A histidine on a strand of the septation protein SpoVG, from unclassified Bacillota, met both a helix and a strand of the starting 69-residue minibinder. All structures and binding outcomes described here were predicted computationally, and none was measured in an experiment.

Target sequence: MELKLKSFTKVEKREDSKLRGYASVTIDDCFAVESIRLLEGVKGLYLGFPSREYVNKEGETVHKDTCHPVNPETRKQFEDLIFAEYNKSE

Starting binder: SREEIQEDIDYLRYLLQNAESPSELESAGEEFQNALAEEEGEEEYPVTYEYDFNGETFIFNFTSRRKRS

In silico complex, binder last:
């Protein structure tokens, strides 16, 4: 599986927000994942993957990931790619 | 705001993503709740998050607290 960075948009660092940027990634030159969030916490950088909201039968608003890695190896590929891009612009 | 709620969700996912068992998911959820207890805010938002673990769905409920500043 080959990941390529499609775009990266740096977000101005704010004291009240962990958000640092947005990334878009292509998989094998044939599938795109948009709006991956880059965040910085006390333990370092991490990613937020796309999610949506829906209302369940009880009327509660539920958040669910729509596109995300399902194993650590794949997650690391996304991290390596996106963290490297952010670190270049620091 | 929705952005602030999303940051809480992203942090919860971050804590959950290295769990190798349902027991470790529970422990990560407790760590998340402890981190939330340090948040202070005038508005409380109940949040439900569905997490996929090895093809099974796990439900996490928490209250997001947000300050204006």
């Amino acid at each position: 599986m080959e990941l390529k960075l499609k775009s990266f948009t740096k977000v101005e660092k704010r004291e009240d927000s962990k958000l640092r940027g947005y990334a878009s990634v292509t998989i094998d030159d044939c599938f795109a994942v948009e709006s991956i969030r880059l965040l910085e916490g006390v333990k370092g950088l991490y990613l937020g993957f796309p999610s949506r909201e829906y209302v369940n039968k009880e009327g509660e608003t539920v958040h669910k990931d729509t596109c995300h890695p399902v194993n650590p190896e794949t997650r690391k590929q996304f991290e390596d790619l996106i963290f490297a891009e952010y670190n270049k612009s620091e | 705001s929705r952005e602030e709620i999303q940051e809480d969700i992203d942090y919860l996912r971050y804590l959950l993503q290295n769990a190798e068992s349902p027991s470790e998911l529970e422990s990560a959820g407790e760590e998340f709740q402890n981190a939330l207890a340090e948040e202070e805010g005038e508005e409380e938002y109940p949040v439900t998050y569905e997490y996929d673990f090895n093809g099974e769905t796990f439900i996490f409920n928490f209250t997001s607290r947000r300050k204006r500043s």

That histidine, target H63, lay against binder I9 and Y49 and paired through its backbone with the binder's first strand. The binder's first helix also reached target K18, R37, Y46 and R75. Each round mutated the incumbent, the best design so far. Below, residues belong to the binder unless assigned to the target.

Round 1 combined I9Q, Y11D and Y14Q in the first helix. I9 had rested on target H63 and Y14 on target Y46, while Y11 grazed target K18 and Y46. The variant ranked far worse, and no reliable binding mode emerged. Replacing hydrophobic surface with polar groups probably contributed, though no single mutation could be blamed.

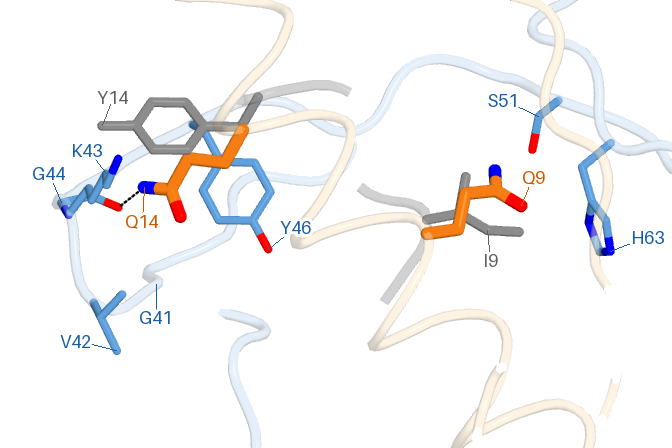
Y14Q and I9Q with target Y46 and H63, showing old side chains in gray, new ones in orange and target residues in blue. Only one of the repeated predictions is pictured each time, with dashes for its possible hydrogen bonds; the discussion ignores those that don't recur across predictions.

Round 2 tried R13Y and Y14M. R13 had formed a salt bridge with target D65 while near the like charge of target R37, and Y14 had contacted target Y46. The modelled interaction got weaker. Y13 lay against target F49 and M14 still met target Y46, perhaps too little compensation for the lost bridge and the ring at position 14.

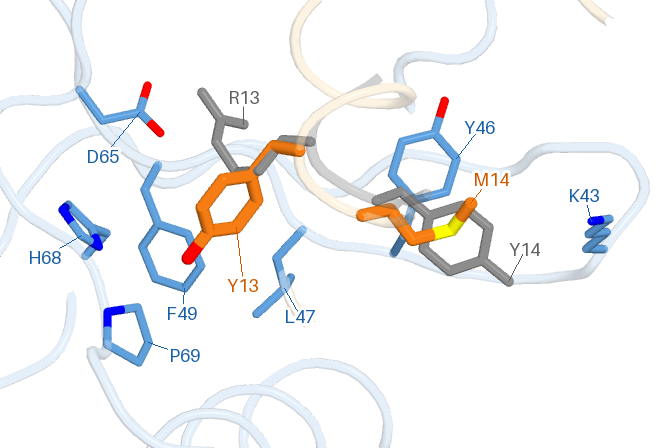
R13Y and Y14M with target Y46, F49 and D65.

Round 3 introduced D52E in the first strand and I59P in the second. D52 had only brushed target H68, and I59 had no persistent contact. The pair was predicted to be beneficial and was carried forward. E52 packed against target H68 and hydrogen-bonded to it, plausibly through its longer reach, although E50 lost its packing with target Y54 and its bridge to target K64. P59 made no lasting contact but may have acted indirectly.

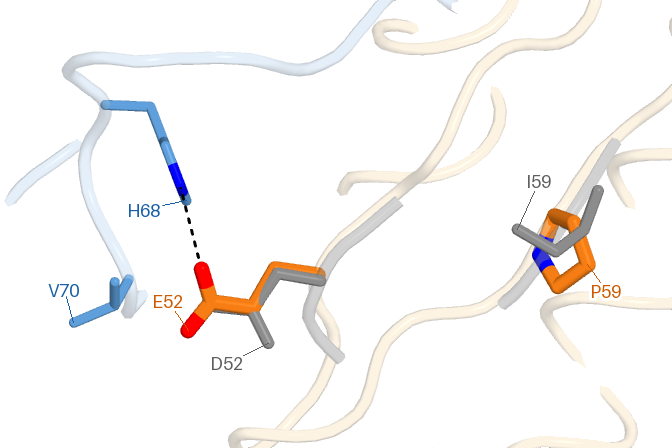
D52E and I59P with target H68 and V70.

In round 4, R13S removed the arginine bridging to target D65, and T48I replaced a threonine that touched target V62 and shared backbone bonds with target T61 and H63. The ranking hardly moved. S13 only skimmed target D65, while I48 covered target E60 and V62. Either the bridge was dispensable or the added packing offset its loss.

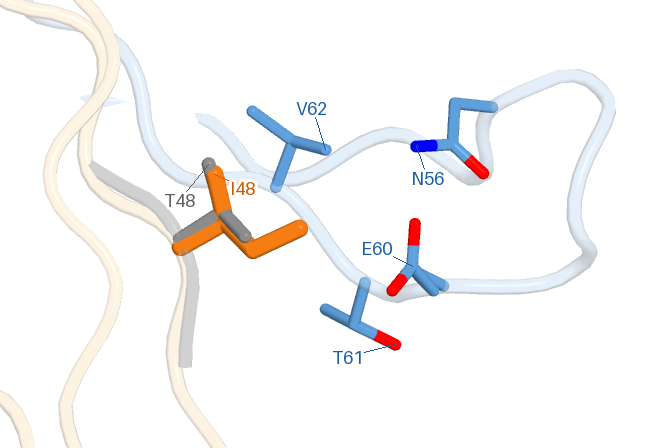
T48I with target E60, T61 and V62.

Round 5 brought N18S, E52D and S64R. Loop residue N18 had hydrogen-bonded to target R75 and E52 to target H68, while S64 had no regular partner. The result was a poorer predicted binder. D52 kept its bond and added a salt bridge to target K64, whereas neither S18 nor R64 engaged the target. The bond lost at position 18 was a doubtful explanation, since it had also vanished in round 4, albeit with a replacement from Q17.

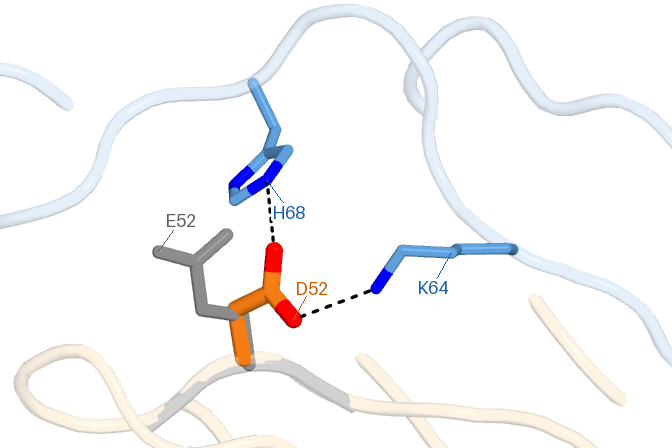
E52D with target K64 and H68.

Round 6 paired E7D with T57I. E7 had packed against and hydrogen-bonded to target loop residues S17 and K18, and T57 had grazed target K64. The design ranked far worse. D7 kept only glancing contacts, I57 remained marginal, and E52 lost its bond to target H68. Aspartate's poor helix propensity may have mattered along with its shorter reach.

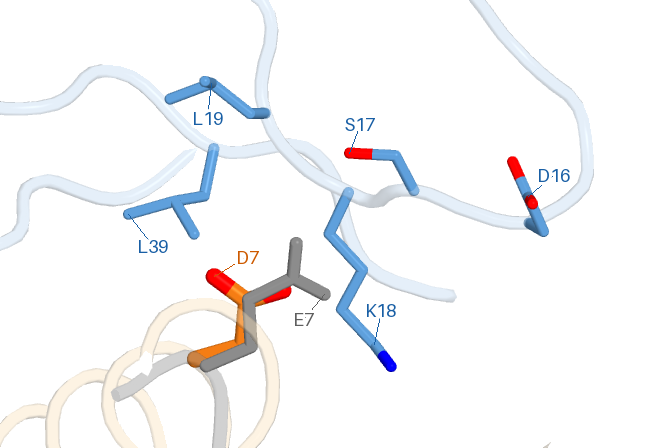
E7D with target S17, K18 and L39.

Round 7 applied E7N, Y14M and E50I. E7 had held the same target loop, Y14 had met target Y46, and E50 had bonded to target Y54 while lying across target V62 and K64. Together they were predicted to destabilize the complex greatly. N7 left the loop, M14 touched target K43 and Y46, I50 kept its packing without the side-chain bond, and E52 disengaged from target H68. Several polar losses may have added up.

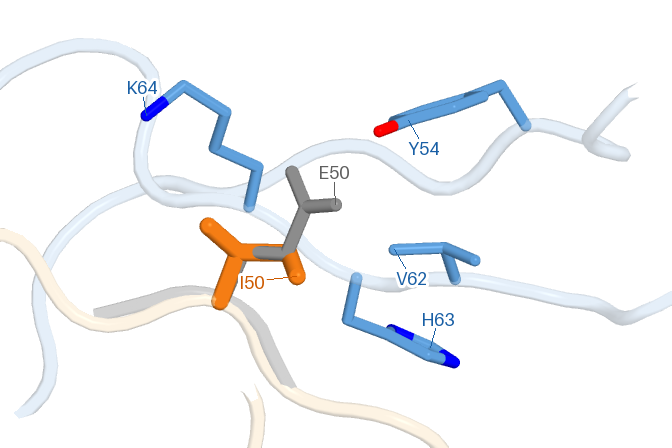
E50I with target Y54, V62, H63 and K64.

Round 8 tested R2M and E7R, where R2 had formed a salt bridge with target E53 and E7 had engaged target S17 and K18. The change was predicted to be neutral. Both sets of contacts largely disappeared, but I5 and V47 settled against target H63, and R13 bonded to the backbone of target F49. The loop contacts thus seemed replaceable, and arginine may have suited the helix better than aspartate or asparagine.

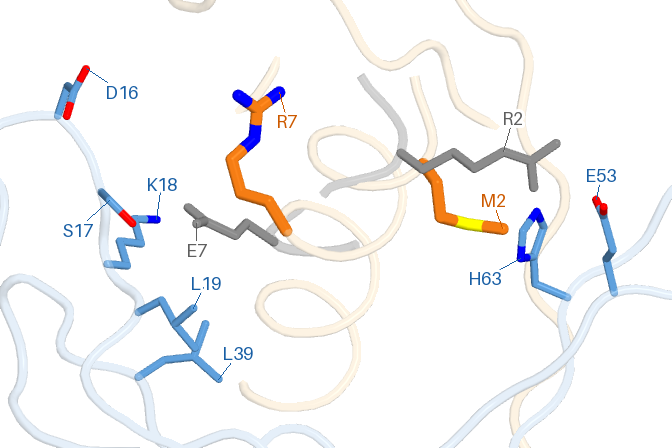
E7R and R2M with target S17, K18 and E53.

Round 9 made R2I and T48R, altering the partners of target E53 and V62, respectively. Predicted binding weakened. I2 scarcely reached target E53, and R48 reproduced the threonine's contacts. Because round 8 had tolerated losing the R2 bridge, the cost may have arisen along the strand, where E50 lost its bond to target Y54 and E52 left target H68.

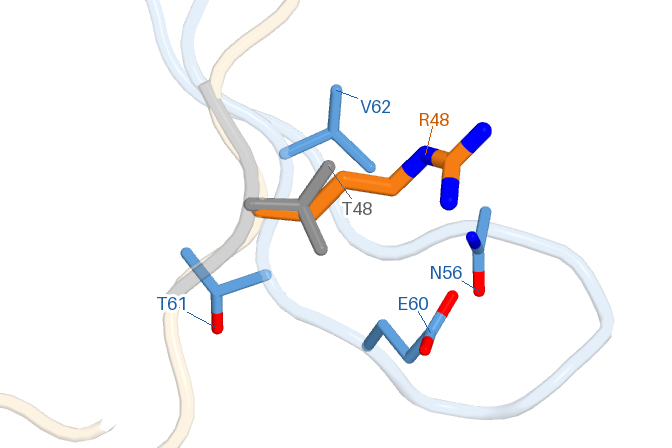
T48R with target E60, T61 and V62.

Round 10 combined T48I, E52D and S69Q. T48 had touched target V62, E52 had bonded to target H68, and terminal S69 had no stable contact. The variant ranked about level with the incumbent. I48 added packing against target E60, D52 touched target H68 without bonding, and Q69 stayed free. A small gain and loss may have cancelled.

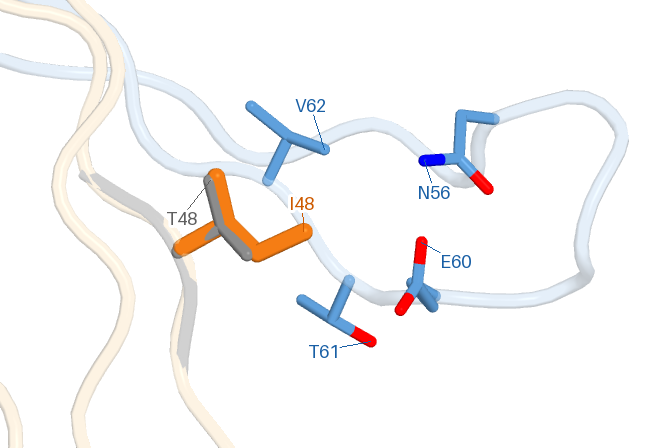
T48I with target N56, E60, T61 and V62.

Round 11 introduced D10I, T48F and Y49L. D10 had bridged to target R37 beside target L39 and G48, T48 had paired with the target strand, and Y49 had contacted target H63 and bonded to target D65. The modelled interaction became much weaker, and the binder shifted. I10 gained target Y46 but lost the bridge, F48 lost its backbone pairing, and L49 retained only target H63. Hydrophobic contact apparently could not replace the polar bonds that positioned the binder.

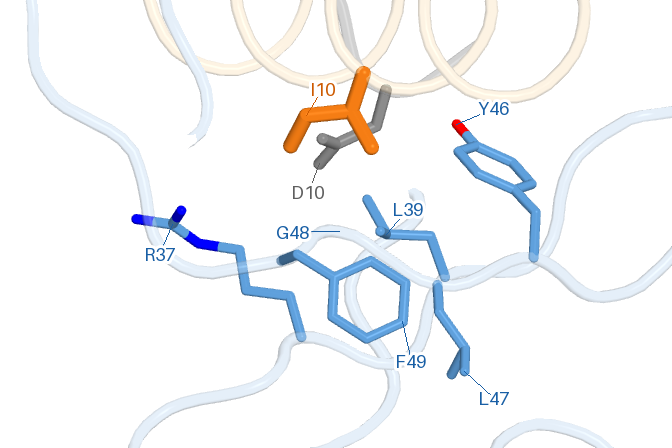
D10I with target R37, L39, Y46 and G48.

Round 12 changed the first strand with V47L, E50Q and E52Q. V47 had brushed target T61 and H63, while the glutamates had bonded to target Y54 and H68. This set was predicted to be deleterious. L47 had no consistent contact, Q50 kept its bonds but left target K64, and Q52 only grazed target K64 and H68. Removing negative charge near that lysine was a plausible cause.

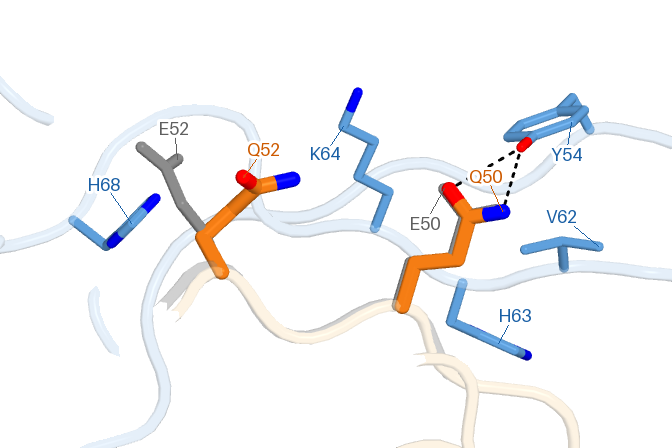
E50Q and E52Q with target Y54, K64 and H68.

Round 13 made I5Q and I9M beside target H63, which I5 had touched lightly and I9 more fully. The variant was a far poorer predicted binder and could not be placed reliably. Taken with round 1, this suggested that isoleucine's compact hydrophobic shape mattered at position 9, although I5Q may have contributed.

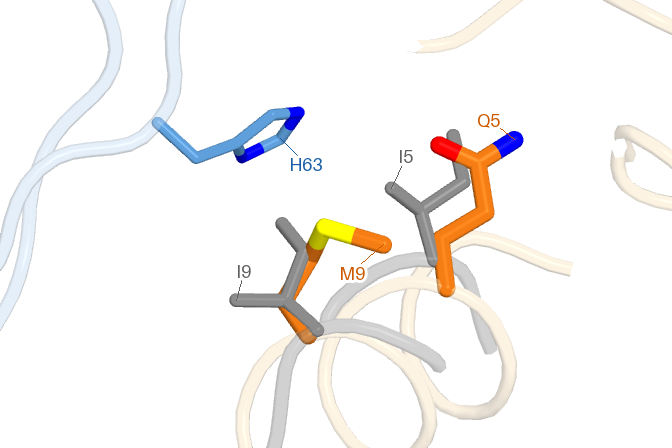
I9M and I5Q with target H63.

Round 14 joined Q17W to E52Q. Q17 had lain against target R75 and bonded to it through the backbone, and E52 had held target H68. The ranking fell steeply. W17 still touched the arginine, but the hydrogen bonds from positions 17 and 18 disappeared, and Q52 made only faint contact. The bulky indole may have disturbed the end of the helix.

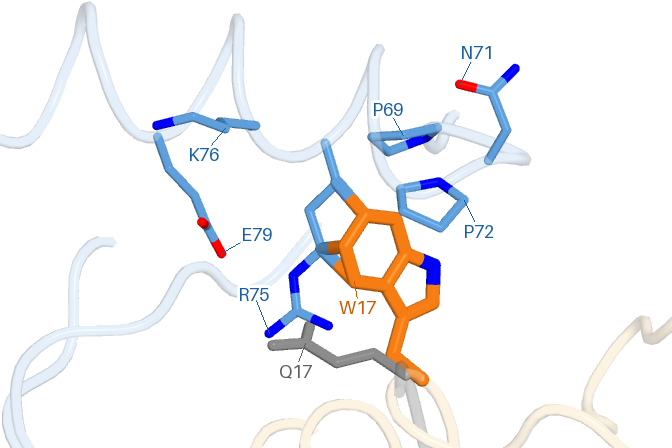
Q17W with target P72, R75 and E79.

Round 15 combined E3Q, G29F and T48I. Neither E3 in the first helix nor G29 in the second had a steady partner, while T48 had sat on target V62. The mutations were predicted to stabilize the complex, and this design became the incumbent. I48 again covered target E60 and V62, Q3 brushed target S17 and L19, and F29 made no lasting contact. T48I had appeared in two neutral rounds, so the contacts did not readily explain the gain. Replacing glycine may have steadied the second helix.

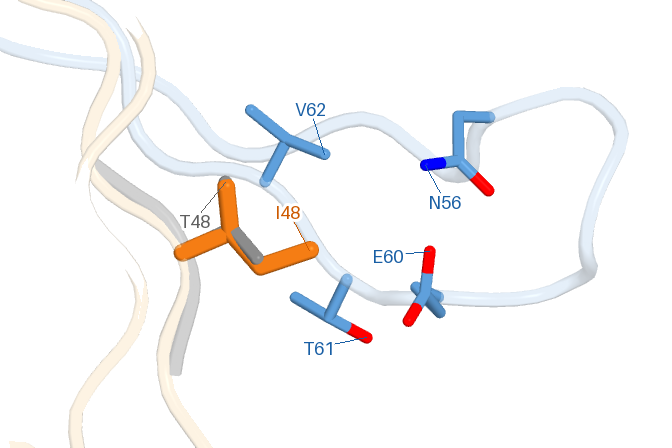
T48I alongside target E60, T61 and V62.

Round 16 tried Q6D, Q17L and Y49F. Q6 had touched target R37 and bonded to target S51, Q17 had met target R75, and Y49 had bonded to target D65. Predicted binding deteriorated sharply, leaving no trustworthy model of the complex. Lost hydrogen bonding, including that of the tyrosine hydroxyl, was a possible cause.

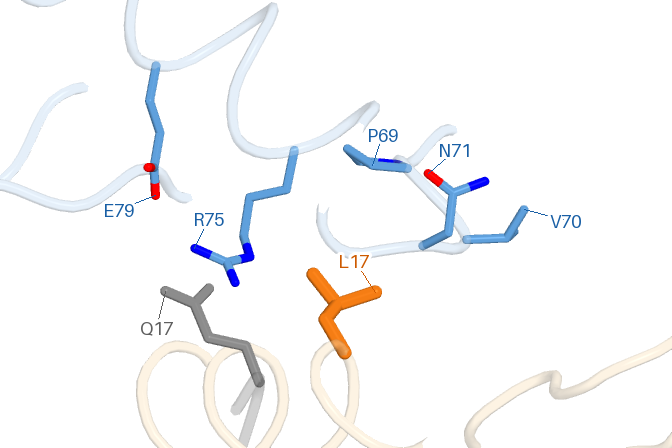
Q17L with target V70, R75 and E79.

Round 17 paired I9Y with E31K. I9 had rested on target H63, and E31 in the second helix had formed a salt bridge with target K43. The pair was predicted to be strongly deleterious. Y9 bonded to target D65 instead, K31 approached the like charge of target K18, and the displaced binder lost bonds to target S51 and R75. Both excess bulk and charge repulsion may have played a part.

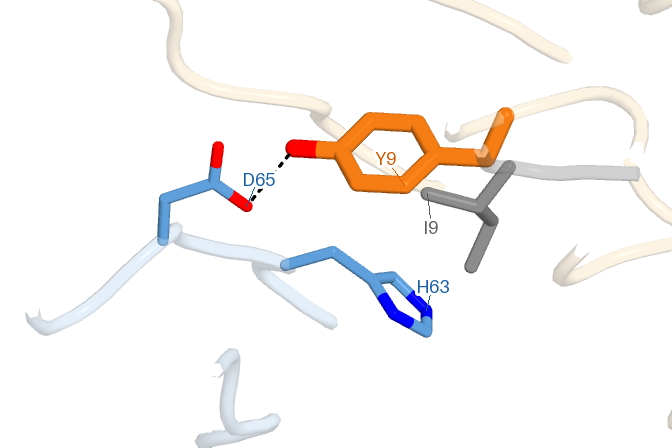
I9Y with target H63 and D65.

The best design overall came from round 15 and carried E3Q, G29F, T48I, D52E and I59P. It ranked better than the start and had a confidently modelled interface.

Final binder: SRQEIQEDIDYLRYLLQNAESPSELESAFEEFQNALAEEEGEEEYPVIYEYEFNGETFPFNFTSRRKRS

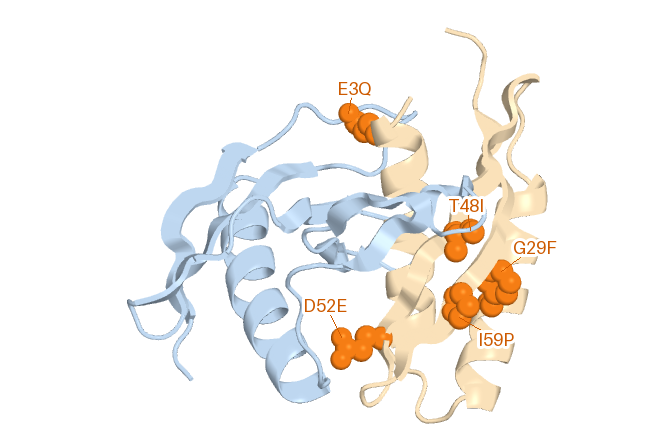
The final complex, with the target pale blue, the binder pale orange and side chains that differ from the start as orange spheres.

The predictions favored a binder that paired a strand with the backbone of target H63 and set I9 and Y49 against that histidine. Along the helix, they favored polar Q6 by target S51, acidic D10 by target R37, aromatic Y14 on target Y46, and the amides Q17 and N18 by target R75. The strand did best with isoleucine or threonine at position 48 over target V62, tyrosine at 49 for target D65, and acidic residues at 50 and 52 near target Y54, K64 and H68. Positions 2, 7 and 13 tolerated some replacements. The predictions disfavored designs with polar, flexible or bulky substitutes for I9, aspartate or asparagine at 7, hydrophobic residues at 10 or 17, or lysine at 31. Since every round changed several residues, each of these preferences remained an inference.